The target is a thioesterase domain-containing protein from Minwuia, possibly just one domain of it.

Target sequence: MIRNEIRATPIFSDHMPIRVVEKANGRYVLETEFSDYHLNAAGSVHGGMLSAFLDCGLAGGGASAVDDGRGKYGVTMTMTVNFVREARPGLLRCEAVVIGGGRATKFVEAKLYDDGPGAVATASGAVRVIDL

Starting binder: MSLAEEARQIAKEIAEEAAELPDTPEGREERENTKEDLESLLKALEEAEEEGDEEMIKRIIIFLKMVAKIMNN

Modelled complex:
């Protein structure tokens, strides 16, 4: 059970708890709640928090593409983030899709959505997948 | 040069650089990983070309550049 979620560490268990809401057919969808704790001075969700959430989607998405039930771990080797617009606090959704890759590296894209129109941020990444 | 030709040129340069990796266990593993990565991306490139999907070709070029970056680390 724990192996199908983001590994519990203080930042994810205490400060940005993430829930996997879809893991099938090359899609990996996460949700989290961003509150006042996560905002920048202007009242939008901090770009660093958006980037951390995107990274969870990329790494988890890459690992889930090769999941054989024994638990896989994704390590993001590089990522590019585009911040499209300011994100509102509240429930945010990260949708990740594997585009390609061999057995060791997955190429993954992710988009973040708040309750407004369109994506607030996007990312592309190369994820190295390892056994635990 | 078309986007697809650009993608193939980048892939060729990566393959040439991978051939220069040292003959160590780490170098052999990285060459093998790079070869698989390139095969996957070139297959996706062929499919994108057949569909006329220029946006996918641009995304593939981004991933090819990521392969080059990983190999040089």

All structures and binding effects described here were predicted by computation, and none was measured.

## Mutant 1: R59H and F63K

In the starting binder's third helix, Arg59 formed a salt bridge with target Glu109, and Phe63 lay against target Ile99, Phe107, Glu109 and Ser124. The mutant scored far below the start and was dropped. It could not be placed reliably on the target. Histidine is short and mostly neutral, a poor substitute in a salt bridge, while lysine probably brought charge onto a largely nonpolar patch.

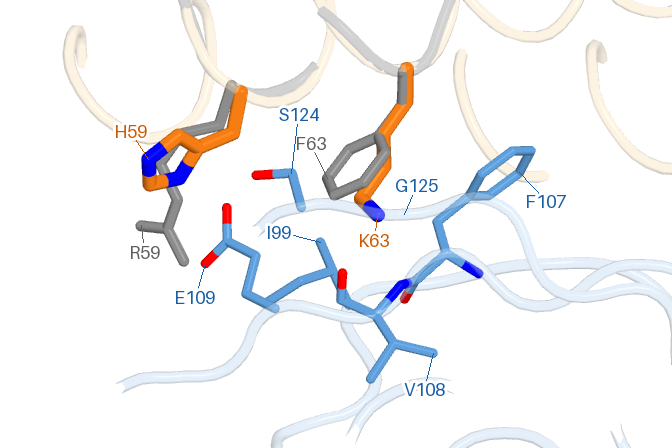
F63K and R59H overlaid on the starting pose near target Ile99, Phe107 and Glu109, with old side chains gray, new ones orange and target residues blue. The close-ups each come from a single predicted structure, whose polar contacts are dashed; some don't hold up in repeat predictions, and the text doesn't count them.

## Mutant 2: E32D and D37L

On the binder's second helix, Glu32 paired with target Arg103, while Asp37 hydrogen-bonded to target Thr105 and touched Phe107. This pair also ranked far worse than the start, and its binding mode was uncertain. Leucine's side chain cannot hydrogen-bond, and the shorter Asp32 may have struggled to reach the arginine.

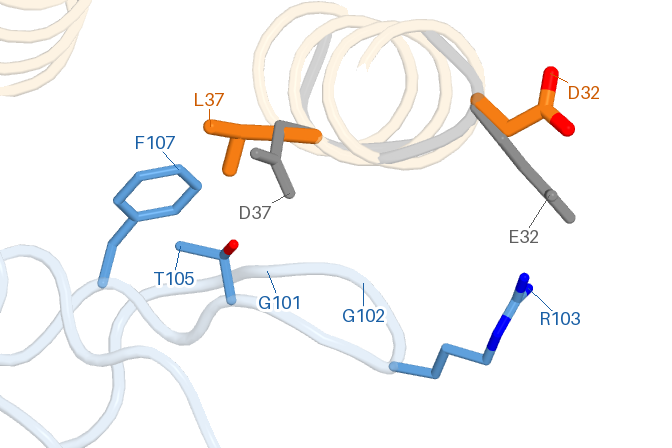
D37L and E32D superimposed on the starting pose beside target Arg103, Thr105 and Phe107.

## Mutant 3: S40N and A44L

Binder Ser40, in the second helix, hydrogen-bonded to the backbone of target Gly101. Ala44, one turn along, had no consistent contact. The mutations were computed to be strongly favorable, and this design became the current lead. Asn40 stayed against Gly101 without the hydrogen bond, while Leu44 reached target Ile99. The added hydrophobic packing is the likelier source of the gain, although neither change was tried alone.

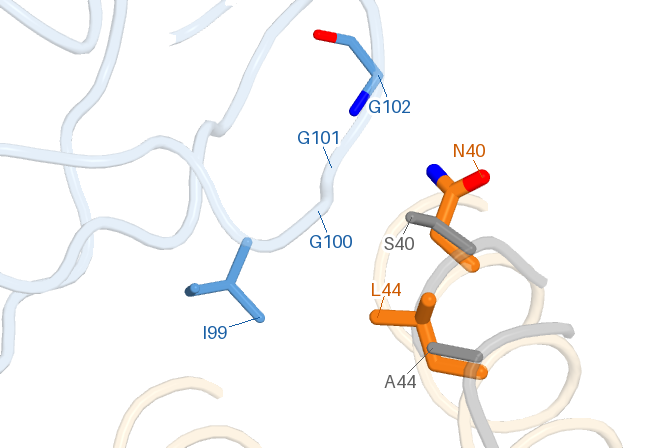
S40N and A44L next to target Ile99, Gly100 and Gly101.

## Mutant 4: R59K and I70R

Binder Arg59 held the salt bridge to target Glu109, and Ile70, near the end of the third helix, rested on target Met77 and Thr78. The mutant ranked far worse than the current lead, with no dependable placement. Lysine preserves the charge at 59, so suspicion falls more on Arg70, which replaced a nonpolar contact with a positive charge in the neighborhood of target Arg128.

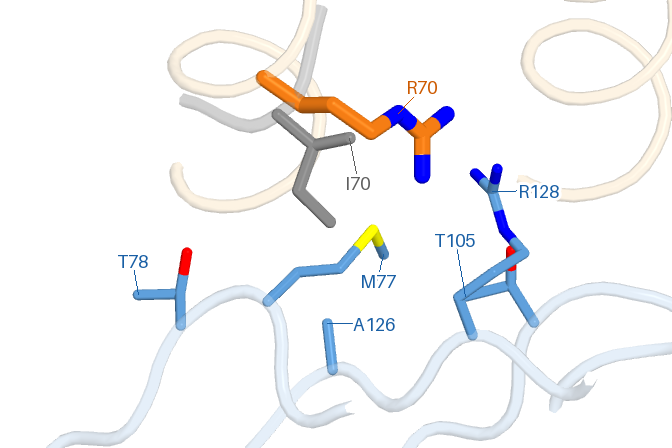
I70R with target Met77, Thr78 and Arg128.

## Mutant 5: D37R and V67Q

Binder Asp37 hydrogen-bonded to target Thr105, and both it and Val67, on the third helix, touched target Phe107. The result scored far below the current lead, and the model could not settle on an arrangement. Arginine reverses the charge at 37 and adds bulk, which plausibly suits neither the threonine contact nor a surface bearing target Arg103 and Arg128. The contribution of Gln67 was unclear.

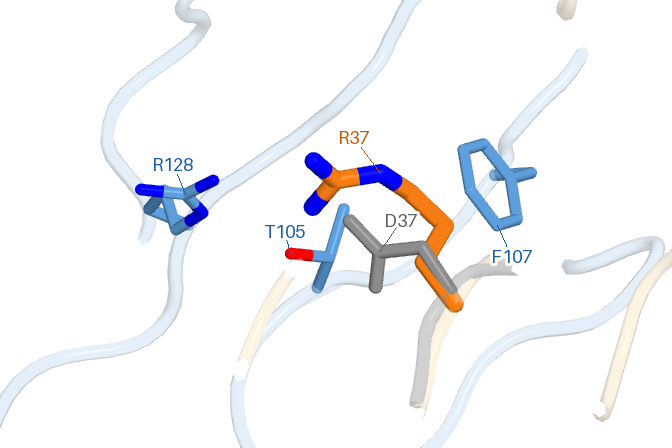
D37R overlaid on the lead's pose near target Thr105, Phe107 and Arg128.

## Mutant 6: N40S and V67E

Binder Asn40 sat against target Gly101, and Val67 against target Phe107. This mutant ranked better and became the current lead, carrying Leu44 forward. The restored Ser40 regained its hydrogen bond to the Gly101 backbone, and binder Asp37 added one to the backbone of target Gly102. Glu67 still touched Phe107.

A small serine may let the helix sit more snugly against the glycine-rich loop. Glutamate could suit the positive charge of nearby target Arg128, but no salt bridge appeared, and the gain cannot be assigned to either mutation alone.

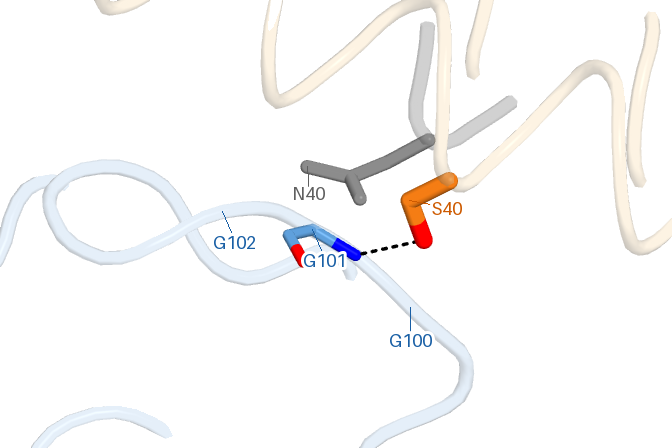
N40S beside target Gly100, Gly101 and Gly102.

## Mutant 7: L41F and F63Y

Binder Leu41, in the second helix, leaned on target Phe107, while Phe63 covered target Ile99, Phe107, Val108, Glu109 and Ser124. Enlarging both was computed to be highly unfavorable relative to the current lead. No trustworthy complex emerged. A new ring and an extra hydroxyl may have overcrowded the space around Phe107.

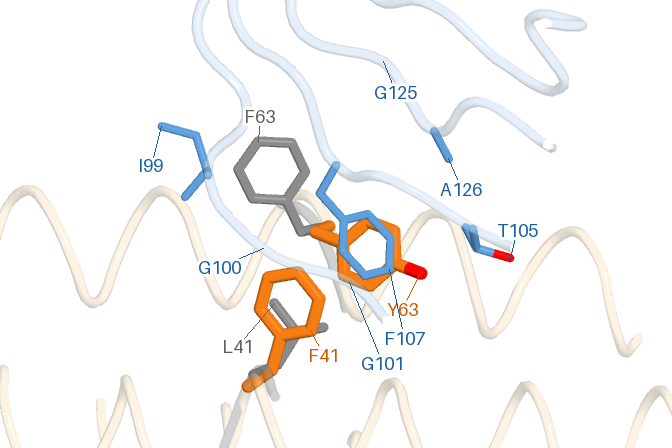
F63Y and L41F superimposed on the lead's pose around target Ile99 and Phe107.

## Mutant 8: L41F and K69E

Binder Leu41 contacted target Phe107, whereas Lys69, in the third helix, only grazed target Thr78. The mutant fell far below the current lead. Phe41 still met Phe107 and Glu69 still brushed Thr78, but binder Asp37 lost its hydrogen bond and packing with target Thr105, and binder Met66 lost target Met79. The larger ring may have nudged its neighbors out of position, though an effect of the charge reversal cannot be excluded.

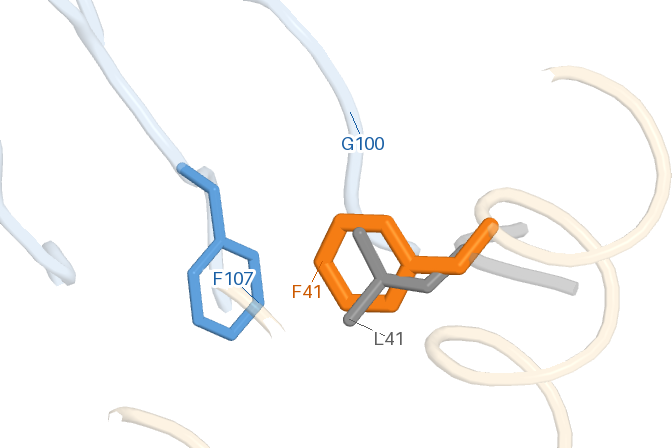
L41F near target Gly100 and Phe107.

## Mutant 9: L41F and K58E

The change at binder Leu41, beside target Phe107, was now paired with one at Lys58, a third-helix residue with no lasting target contact. Again the mutant ranked far worse, this time without a credible binding mode. L41F had now fared badly with three different partners, suggesting that leucine fits this space better, although Glu58 might also have disturbed the binder itself.

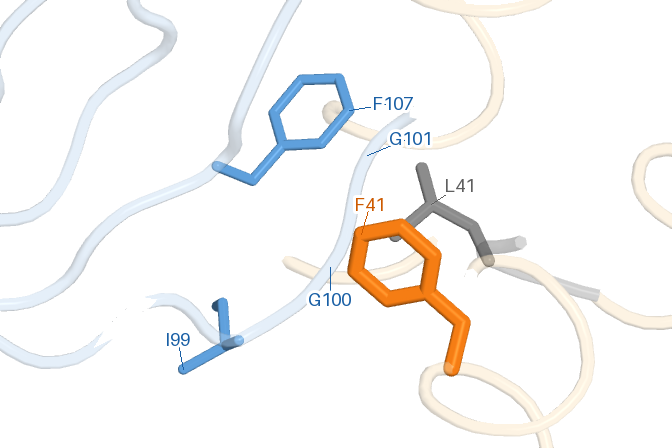
L41F among target Ile99, Gly100, Gly101 and Phe107.

## Mutant 10: R59K and M66S

Binder Arg59 paired with target Glu109. Met66, in the third helix, stretched across the target's strands at Thr78, Met79, Ser124, Gly125 and Ala126. These mutations scored far below the current lead.

Lys59 kept the salt bridge, but Ser66 reached only Thr78, to which it hydrogen-bonded. Binder Lys69 moved against Thr78, and binder Phe63 lost touch with Glu109. Most likely, the new hydrogen bond could not replace methionine's broad coverage of a surface made partly of small residues.

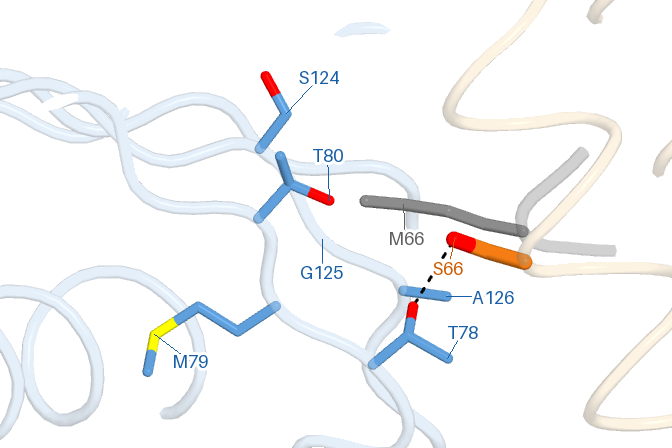
M66S facing target Thr78, Met79, Ser124, Gly125 and Ala126.

## Mutant 11: E29A and D37E

Binder Glu29, in the second helix, had no regular target contact. Asp37 hydrogen-bonded to target Thr105 and the Gly102 backbone, and touched Phe107. The pair was computed to be very unfavorable, and its placement was unreliable. Because Glu37 keeps the charge and adds only a methylene, this hints that side-chain length matters here, assuming Ala29 did little harm.

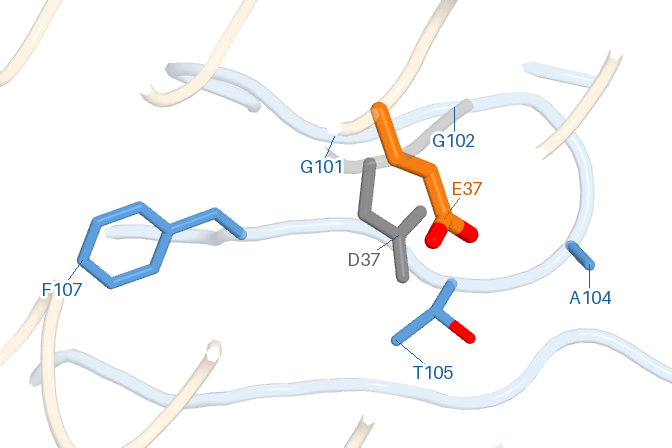
D37E near target Gly102, Thr105 and Phe107.

## Mutant 12: E36W and I70V

Binder Glu36, in the second helix, lay along target Arg103, forming a salt bridge with its side chain and a hydrogen bond with its backbone. Binder Ile70 touched target Met77. The mutant ranked far worse than the current lead, and the model was unsure where it sat. Tryptophan cannot supply the salt bridge, and the smaller valine may have weakened packing at the other site.

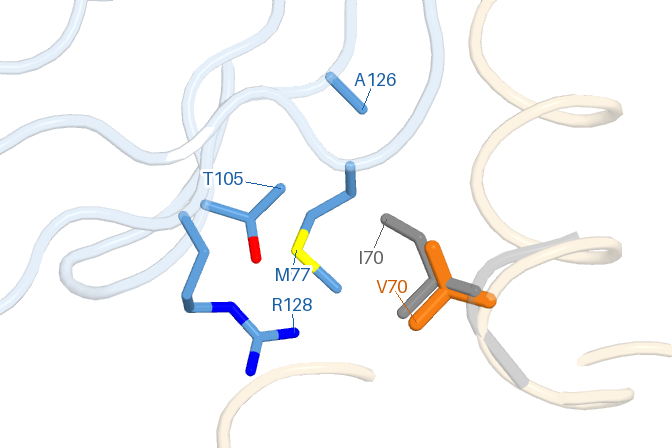
I70V overlaid on the lead's pose near target Met77, Ala126 and Arg128.

## Mutant 13: E30A and E36T

These second-helix glutamates formed salt bridges, binder Glu30 with target Arg128 and Glu36 with target Arg103. Replacing both scored far below the current lead. Ala30 made no stable contact. Thr36 kept the hydrogen bond to the Arg103 backbone and touched target Gly102 and Arg103, and binder Glu32 also settled against Arg103. However, binder Asp37 no longer packed against target Thr105, nor binder Glu67 against target Phe107. Losing both charge pairs probably outweighed the new contacts.

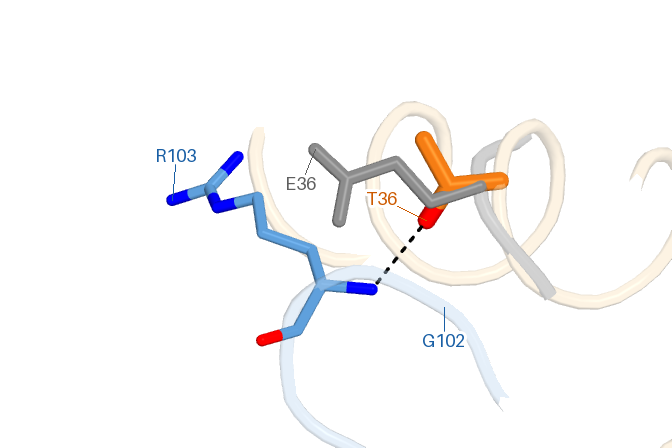
E36T beside target Gly102 and Arg103.

## Mutant 14: D37A and L44N

Binder Asp37 hydrogen-bonded to target Gly102 and Thr105, while Leu44 rested on target Ile99. Together the mutations were computed to be strongly unfavorable. Ala37 retained only a contact with target Phe107, and Asn44 exchanged hydrophobic packing for a hydrogen bond to the Ile99 backbone. That bond apparently could not make up for the combined losses.

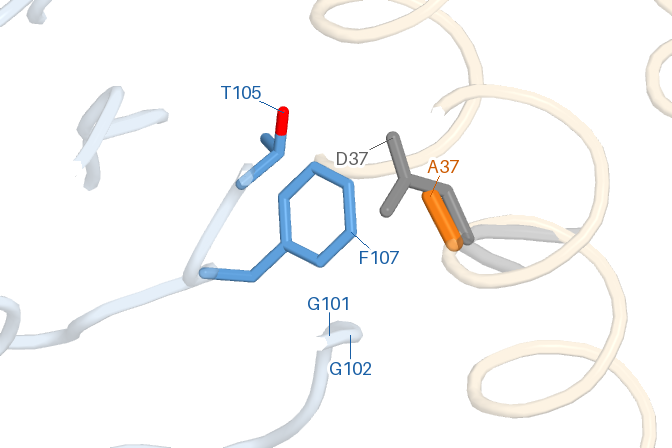
D37A with target Gly102, Thr105 and Phe107.

## Mutant 15: F63L and E67K

Binder Phe63 spanned the target's strands from Ile99 across to Ser124, and binder Glu67 touched target Phe107. The mutant ranked worse than the current lead, though by a more moderate margin.

Leu63 kept target Ile99 and Phe107 but no longer reached Val108, Glu109 or Ser124. Lys67 stayed on Phe107 while bringing its positive charge close to target Arg128. Binder Asp37 also lost target Thr105, and binder Met66 lost target Ala126. Reduced coverage and charge repulsion could both have contributed.

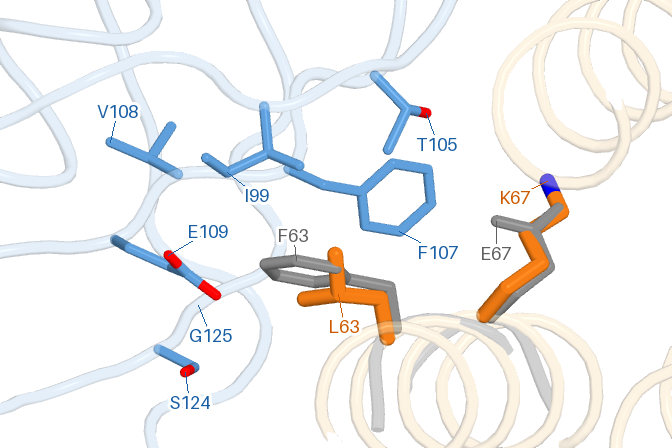
F63L and E67K near target Ile99, Phe107, Val108, Glu109 and Ser124.

## Mutant 16: E30W and E67M

Binder Glu30 formed the salt bridge with target Arg128, and Glu67 lay against target Phe107. This mutant scored far below the current lead. Trp30 found no steady partner, while Met67 kept the Phe107 contact. Binder Ile70 picked up target Thr78, and binder Met66 lost target Ala126. Removing two acidic side chains from around Arg128 is a plausible cause, though their separate effects are unknown.

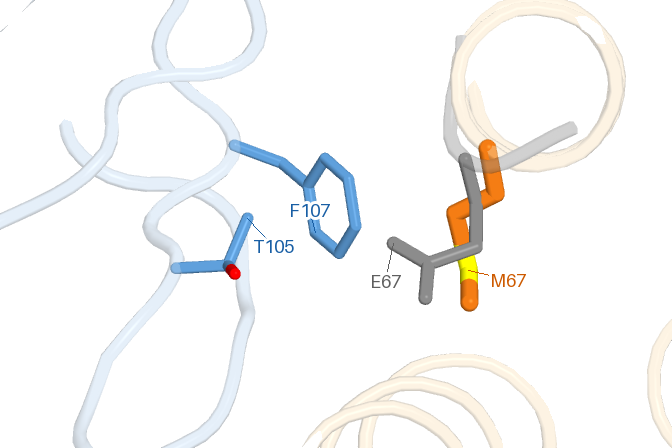
E67M beside target Thr105 and Phe107.

## What this target wants from a binder

The best design was mutant 6, which differed from the start by A44L and V67E. It ranked far better than the start, and its interface was predicted with confidence.

Final binder: MSLAEEARQIAKEIAEEAAELPDTPEGREERENTKEDLESLLKLLEEAEEEGDEEMIKRIIIFLKMEAKIMNN

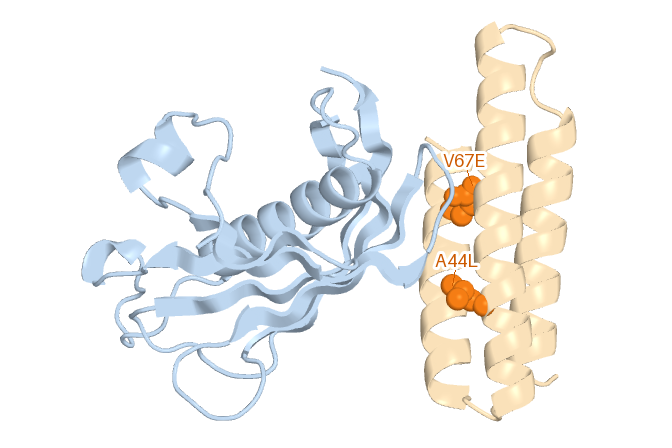
The whole final complex, with the target pale blue, the binder pale orange and side chains that differ from the start shown as orange spheres.

The predictions favored well-fitted nonpolar side chains over the target's strands: binder Leu41 on target Phe107, Leu44 on Ile99, Phe63 across Ile99, Phe107 and their neighbors, Met66 over Thr78, Met79 and Ser124 to Ala126, and Ile70 on Met77. At the target's glycine-rich loop, they favored short hydrogen-bonding side chains, with binder Ser40 meeting Gly101 and Asp37 meeting Gly102 and Thr105.

Around these, the preferred charges complemented the target's: binder Glu30 for Arg128, Glu36 for Arg103, and Arg59 for Glu109. Glutamate was also accommodated at binder position 67, against target Phe107.

Since every mutant carried two mutations, the cautions for individual positions are inferences. The predictions argued against extra bulk at binder position 41, replacing Asp37 even with glutamate, shrinking Phe63 or Met66, trading nonpolar packing for a lone hydrogen bond, and removing acidic groups or adding positive ones near the target's arginines.